The starting design, an 81-residue minibinder, sat against a diguanylate cyclase from Enterobacterales by pairing its third strand with a target strand and laying its second helix across the adjoining sheet. All structures and outcomes described here were computed, and none was measured in the laboratory.

Target sequence: MKDNSACSSSALLFLDGDNFKYINDTWGHAAGELVLIEVAKRLAEFAGNRYQTYRLGGDEFAMVLYGVHSEYEVQRICAALSQLFNRPFELHNGQRITISLSIVFALT

Starting binder sequence: DEEEEIEEEIRKVLKKLGFKKYKIELLEYEEDDERIFIFWRVRVKGRKFFLFMLTKPEELEEFMRKILKKFEKMLKVYFKQ

The predicted pose of the binder on its target:
């Protein structure tokens, strides 16, 4: 590591849970909002105090990863996020759904 | 095949925005009956961008459209287009 004083690398991720329109159309807006709250909770749980998570609006989120030094490390973080979302979300009516995940990020 | 189709779609976004020199690389592709995991690297103008997807096989085309839209947005932000 050439510059040890710098956990200086970071990555910006855009995240999308792409089923929310379908959930709203099928189960109502209230159900869709509860799913978004749960998504936000899972992202916050994953991030802890290491990463910042932002809701950009609707079903779009962003996460800023600090102290990330390689694309391999970011790939592992994305895989971990995927595993976190493999856990189904339970709606008020007992229906279980899963949320697909897509991420675009850049590493400087 | 699906790899070539996805690469062509990524290329279309780059060409749409006027980029002339770029490199598109598939880093990982895993599929089972329930899920497709795809990881791409795009190098353009000295920067690296990554497209990561985990989706159901039957939803791949819709998901590709959405992730490519995000990719286009990110390119516009980074290169001020």
């Amino acid at each position: 590591m050439k510059d040890n004083s710098a956990c200086s690398s970071s990555a910006l991720l855009f995240l999308d849970g792409d089923n929310f329109k379908y959930i709203n159309d099928t189960w109502g807006h209230a159900a869709g909002e509860l799913v978004l709250i749960e998504v936000a909770k899972r992202l916050a749980e994953f991030a802890g105090n290491r990463y910042q998570t932002y809701r950009l609006g609707g079903d779009e989120f962003a996460m800023v990863l600090y102290g990330v030094h390689s694309e391999y490390e970011v790939q592992r973080i994305c895989a971990a996020l995927s595993q976190l979302f493999n856990r189904p979300f339970e709606l008020h009516n007992g229906q279980r759904i899963t949320i697909s995940l897509s991420i675009v990020f850049a590493l400087t | 095949d699906e790899e070539e189709e996805i690469e062509e779609e990524i290329r279309k976004v780059l060409k749409k925005l006027g980029f002339k020199k770029y490199k598109i690389e598939l880093l990982e592709y895993e599929e089972d009956d329930e899920r497709i995991f795809i990881f791409w690297r795009v190098r353009v103008k000295g920067r690296k961008f990554f497209l990561f997807m985990l989706t159901k096989p039957e939803e791949l085309e819709e998901f590709m459209r959405k992730i490519l839209k995000k990719f286009e947005k990110m390119l516009k932000v980074y290169f001020k287009q």

Binder K48, F50, F52 and L54 made backbone hydrogen bonds with target L107, F105, I103 and L101, respectively. On the binder helix, F63, I67, F71, M74 and Y78 covered a surface running from polar target D18 and S102 to hydrophobic F14, V104 and A106. Salt bridges joined binder R41 to target E71 and binder K70 to target D16. Each round altered the parent, the best binder up to that point.

## Round 1: K66W

K66W scored below the parent. The helix lysine had lain at the fringe of target D16 and D18, and the variant could not be placed reliably. A bulky indole may suit this acidic patch less than a flexible, positive side chain.

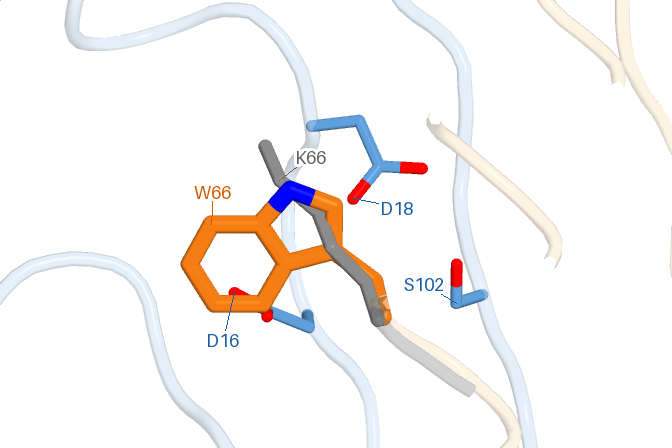
K66W beside target D16, D18 and S102, with the old side chain gray, the new one orange and target residues blue. Dashes in these pictures mark polar contacts in a single prediction; the text counts only contacts that most of the models share.

## Round 2: F50E and K66N

Together, F50E and K66N came out far behind in the prediction. Binder F50 had rested against target E71, F105 and L107, so glutamate would bring negative charge beside another acid and two hydrophobic residues. K66N also removed a positive charge near target aspartates. No dependable complex emerged, and either substitution could have been responsible.

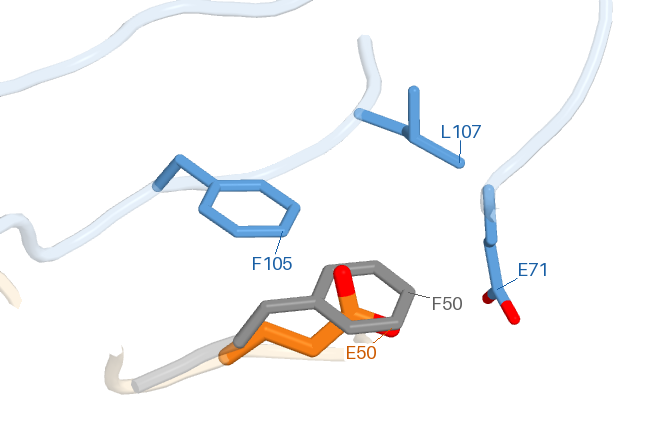
F50E with target E71, F105 and L107.

## Round 3: F50M and F52N

Predicted binding was weaker with F50M and F52N. The pair removed two rings from the binder's pairing strand, including the one lying against target C78, S82, L101 and I103. Lost packing was a plausible cause, but the variant's placement was uncertain and the two effects were inseparable.

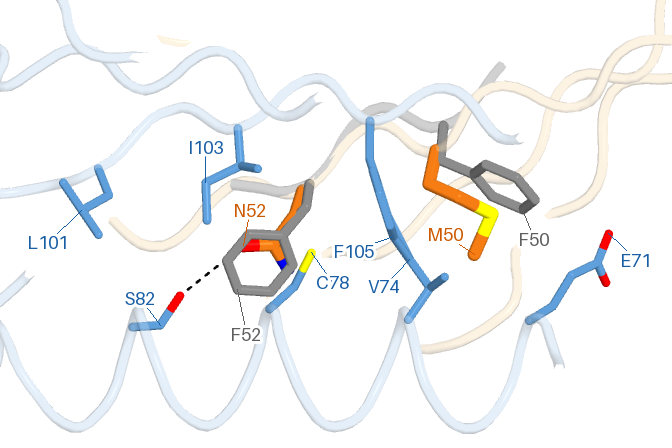
F50M and F52N among target E71, C78, S82, I103 and F105.

## Round 4: F52Q

F52Q scored level with the parent and was not kept. Glutamine preserved the backbone hydrogen bond to target I103 but gave up the ring's packing. Binder K48 also lost its bond to target L107, and binder L54 its contact with target S82. The ring at position 52 therefore appeared dispensable, despite its many neighbors.

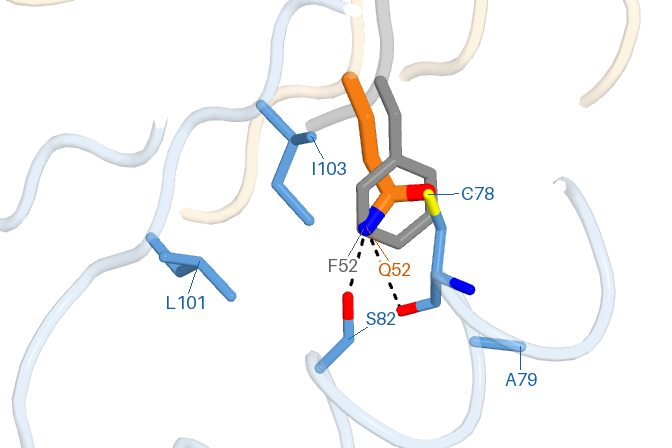
F52Q near target C78, A79, S82, L101 and I103.

## Round 5: F50Y

F50Y was computed to be unfavorable. Tyrosine added only a hydroxyl to the ring that had met target E71, F105 and L107, yet no trustworthy binding arrangement resulted. This largely hydrophobic site may accommodate a polar tip, or the extra length, poorly.

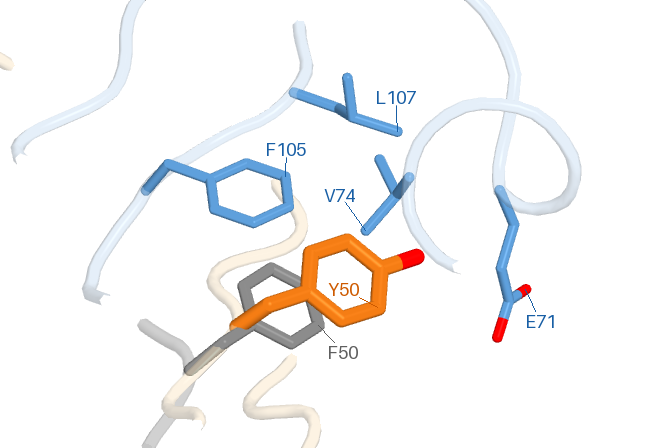
F50Y with target E71, V74, F105 and L107.

## Round 6: R41E

R41E left the prediction essentially unchanged, and the parent stayed. On the binder's second strand, a salt bridge with target E71 gave way to two negative charges in proximity. That pairing apparently contributed little, as is common where water screens charges.

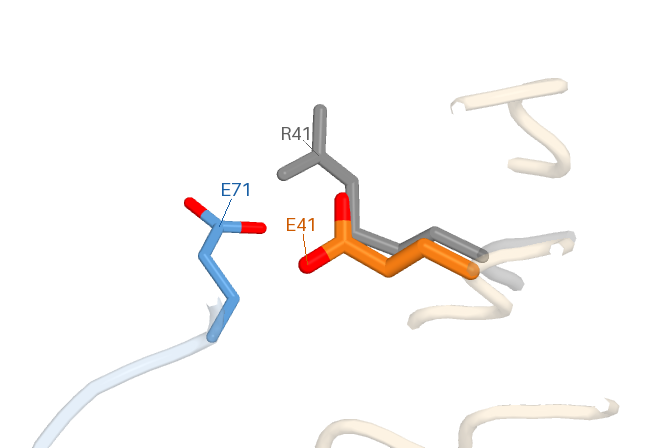
R41E opposite target E71.

## Round 7: F52K and M53Y

The combination of F52K and M53Y scored below the parent. Lysine brought charge to the ring's former site near target L101 and I103, while tyrosine enlarged a residue that had only grazed target L101 and S102. Since the ring had proved expendable, charge or crowding seemed likelier causes than its loss, although no reliable structure was available to check.

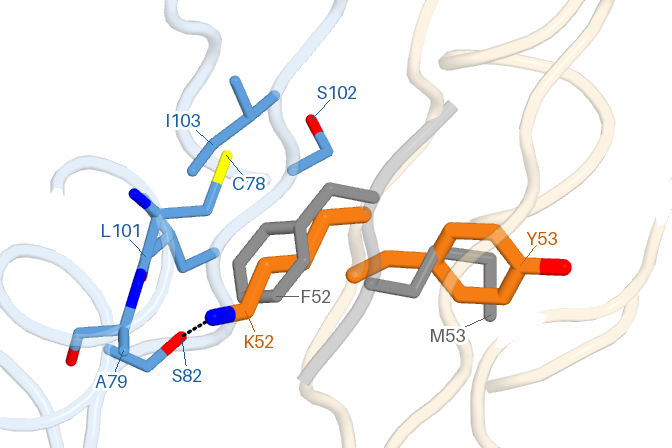
F52K and M53Y near target C78, S82, L101, S102 and I103.

## Round 8: F50V and I67Q

With F50V and I67Q, predicted binding was about the same, and neither was retained. Valine kept the backbone bond to target F105 and packed against target V74 and F105. Glutamine exchanged packing on target S102 and V104 for hydrogen bonds to S102 and the I103 backbone. Both changes may have been tolerated, or their effects may have cancelled.

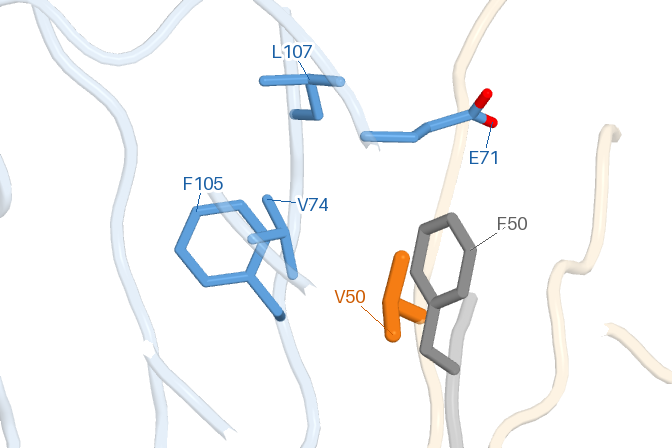
F50V beside target E71, V74, F105 and L107.

## Round 9: F50L

F50L came out even in the prediction, leaving the parent in place. Leucine maintained the backbone bond and the contacts with target E71, F105 and L107, and also reached V74. A branched hydrophobic side chain thus seemed an adequate replacement for the ring.

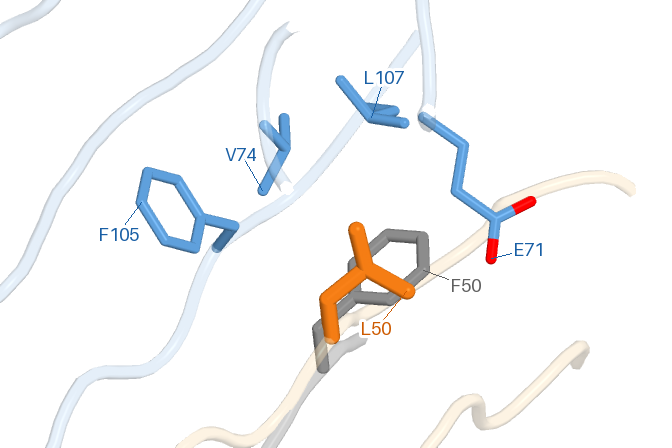
F50L among target E71, V74, F105 and L107.

## Round 10: M74G

M74G weakened predicted binding. Methionine had spanned target F14, V104, F105 and A106, and without it the binder had no well-defined position. Glycine offers no side chain to cover this patch and tends to destabilize helices, either of which could explain the result.

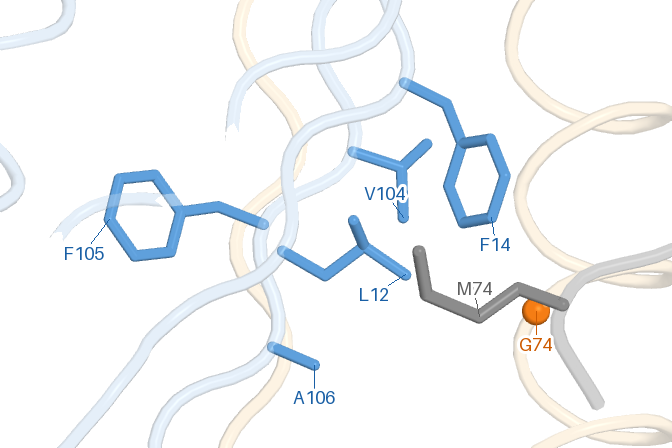
M74G facing target L12, F14, V104, F105 and A106.

## Round 11: K70N

K70N came out far ahead in the prediction and entered the parent. Lysine had contacted target F14 and formed a salt bridge with D16; asparagine gave up that bridge and lay against target F14 and V104. Binder K66 gained a hydrogen bond to the target G17 backbone, and binder F52 shifted from target S82 toward Q75 and A79, while some other strand contacts lapsed. The shorter side chain may have let the helix settle more favorably.

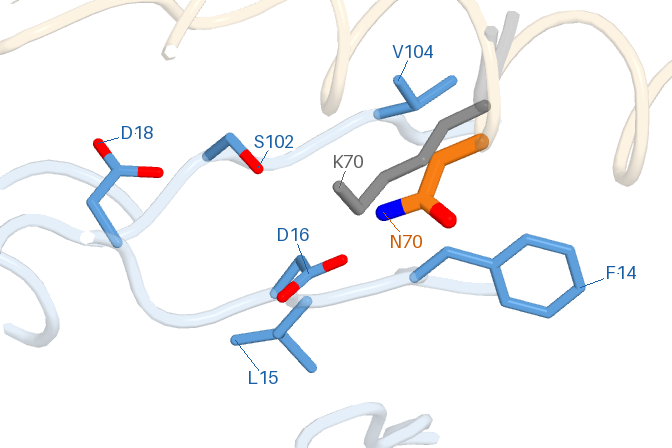
K70N with target F14, D16, D18 and V104.

## Round 12: E59S

E59S scored far below the new parent. Glutamate had only brushed target N19 and S100, and serine made no persistent contact. Elsewhere, binder E28 lost a hydrogen bond to target Q75, and binder F52 returned toward target S82. The local contacts did not explain so large an effect.

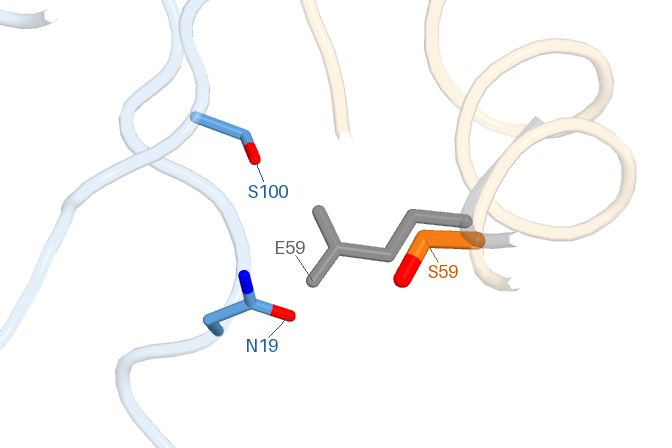
E59S near target N19 and S100.

## Round 13: T55E and N70M

T55E with N70M was computed to be strongly unfavorable. Threonine had made only marginal contact with target D18 and S100; glutamate bonded to target S102 but placed its charge near D18. Methionine touched more of the target sheet than asparagine had, yet binder K66 lost its bond to target G17. Repulsion, a displaced helix or both may have outweighed the added contacts.

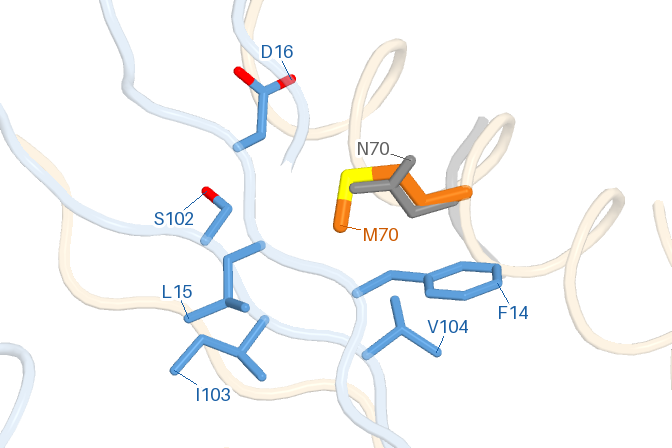
N70M over target F14, L15, D16, S102, I103 and V104.

## Round 14: L51Y and I67L

Predicted binding was much weaker after L51Y and I67L. Binder L51 had skirted target I103 and V104, while binder I67 had packed against both and against target S102. A larger strand residue and a differently branched helix residue might each disturb this shared site, but the modelled complex was too uncertain to tell.

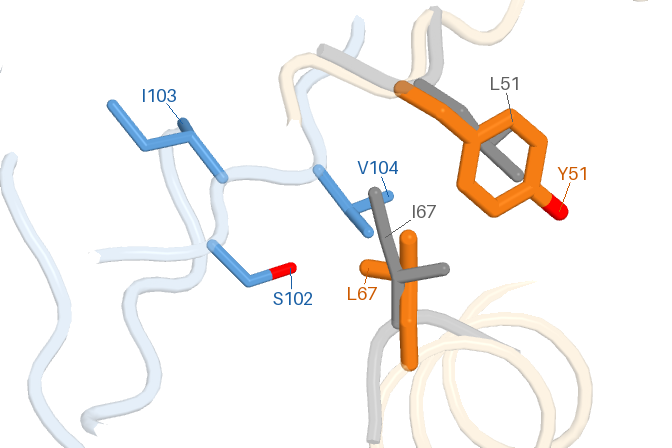
I67L and L51Y beside target S102, I103 and V104.

## Round 15: Y78F

Y78F scored above the parent and was carried forward. Both rings lay against target A106 and T108, so the contacts alone did not account for the gain. Removing the hydroxyl may have lowered the cost of shielding the ring from water.

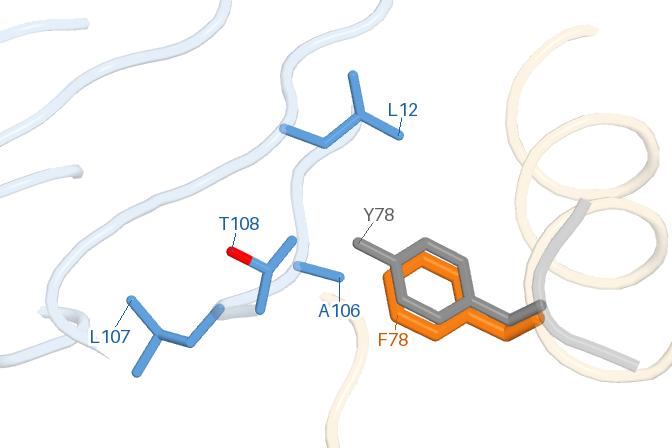
Y78F with target L12, A106, L107 and T108.

## Round 16: F52Q and F63I

F52Q and F63I were jointly computed to be favorable, and both were kept. Glutamine again held the backbone bond to target I103 while shedding the ring's packing. Isoleucine stayed against target D18 but no longer reached L101 or S102, and binder F78 gained contact with target L107. The earlier neutrality of F52Q hinted at a role for F63I, but that comparison used a different parent, so the gain could be assigned only to the pair.

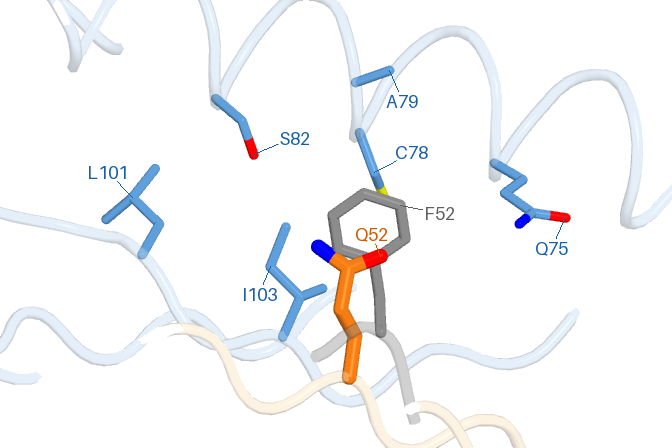
F52Q among target Q75, C78, A79, S82, L101 and I103.

## The resulting design

The best design carried F52Q, F63I, K70N and Y78F. It came out far ahead of the start in the prediction, with a confidently modelled interface.

Final binder sequence: DEEEEIEEEIRKVLKKLGFKKYKIELLEYEEDDERIFIFWRVRVKGRKFFLQMLTKPEELEEIMRKILKNFEKMLKVFFKQ

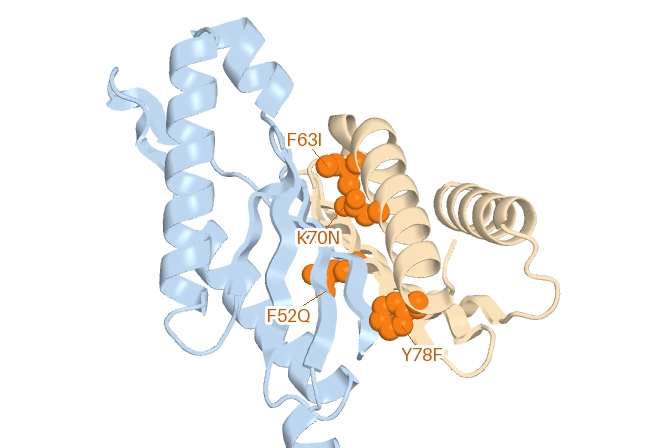
The whole final complex, with the target pale blue, the binder pale orange and side chains differing from the start as orange spheres.

## What the target asked of a binder

The predictions favored a strand paired to target F105 and I103 through the backbone of binder positions 50 and 52. Position 50 suited phenylalanine or leucine, and possibly valine, whereas position 52 accepted glutamine. On the binder helix, the preferred design covered the target's hydrophobic surface around F14, V104 and A106 with I67, M74 and F78, and placed a compact, neutral asparagine at position 70. Binder I63 met target D18, while lysines lined the acidic rim, binder K66 pairing with target D59 and binder K69 and K73 with target E60.

The predictions argued against tyrosine at binder position 50, tryptophan at 66, glycine at 74 and serine in place of E59. Acids at binder positions 50 and 55, and tyrosines at 51 and 53, were also suspect, although each was tried only alongside another substitution. Overall, the predictions favored backbone pairing and well-fitted hydrophobic cover, while more contacts or an intact salt bridge did not by themselves mean stronger predicted binding.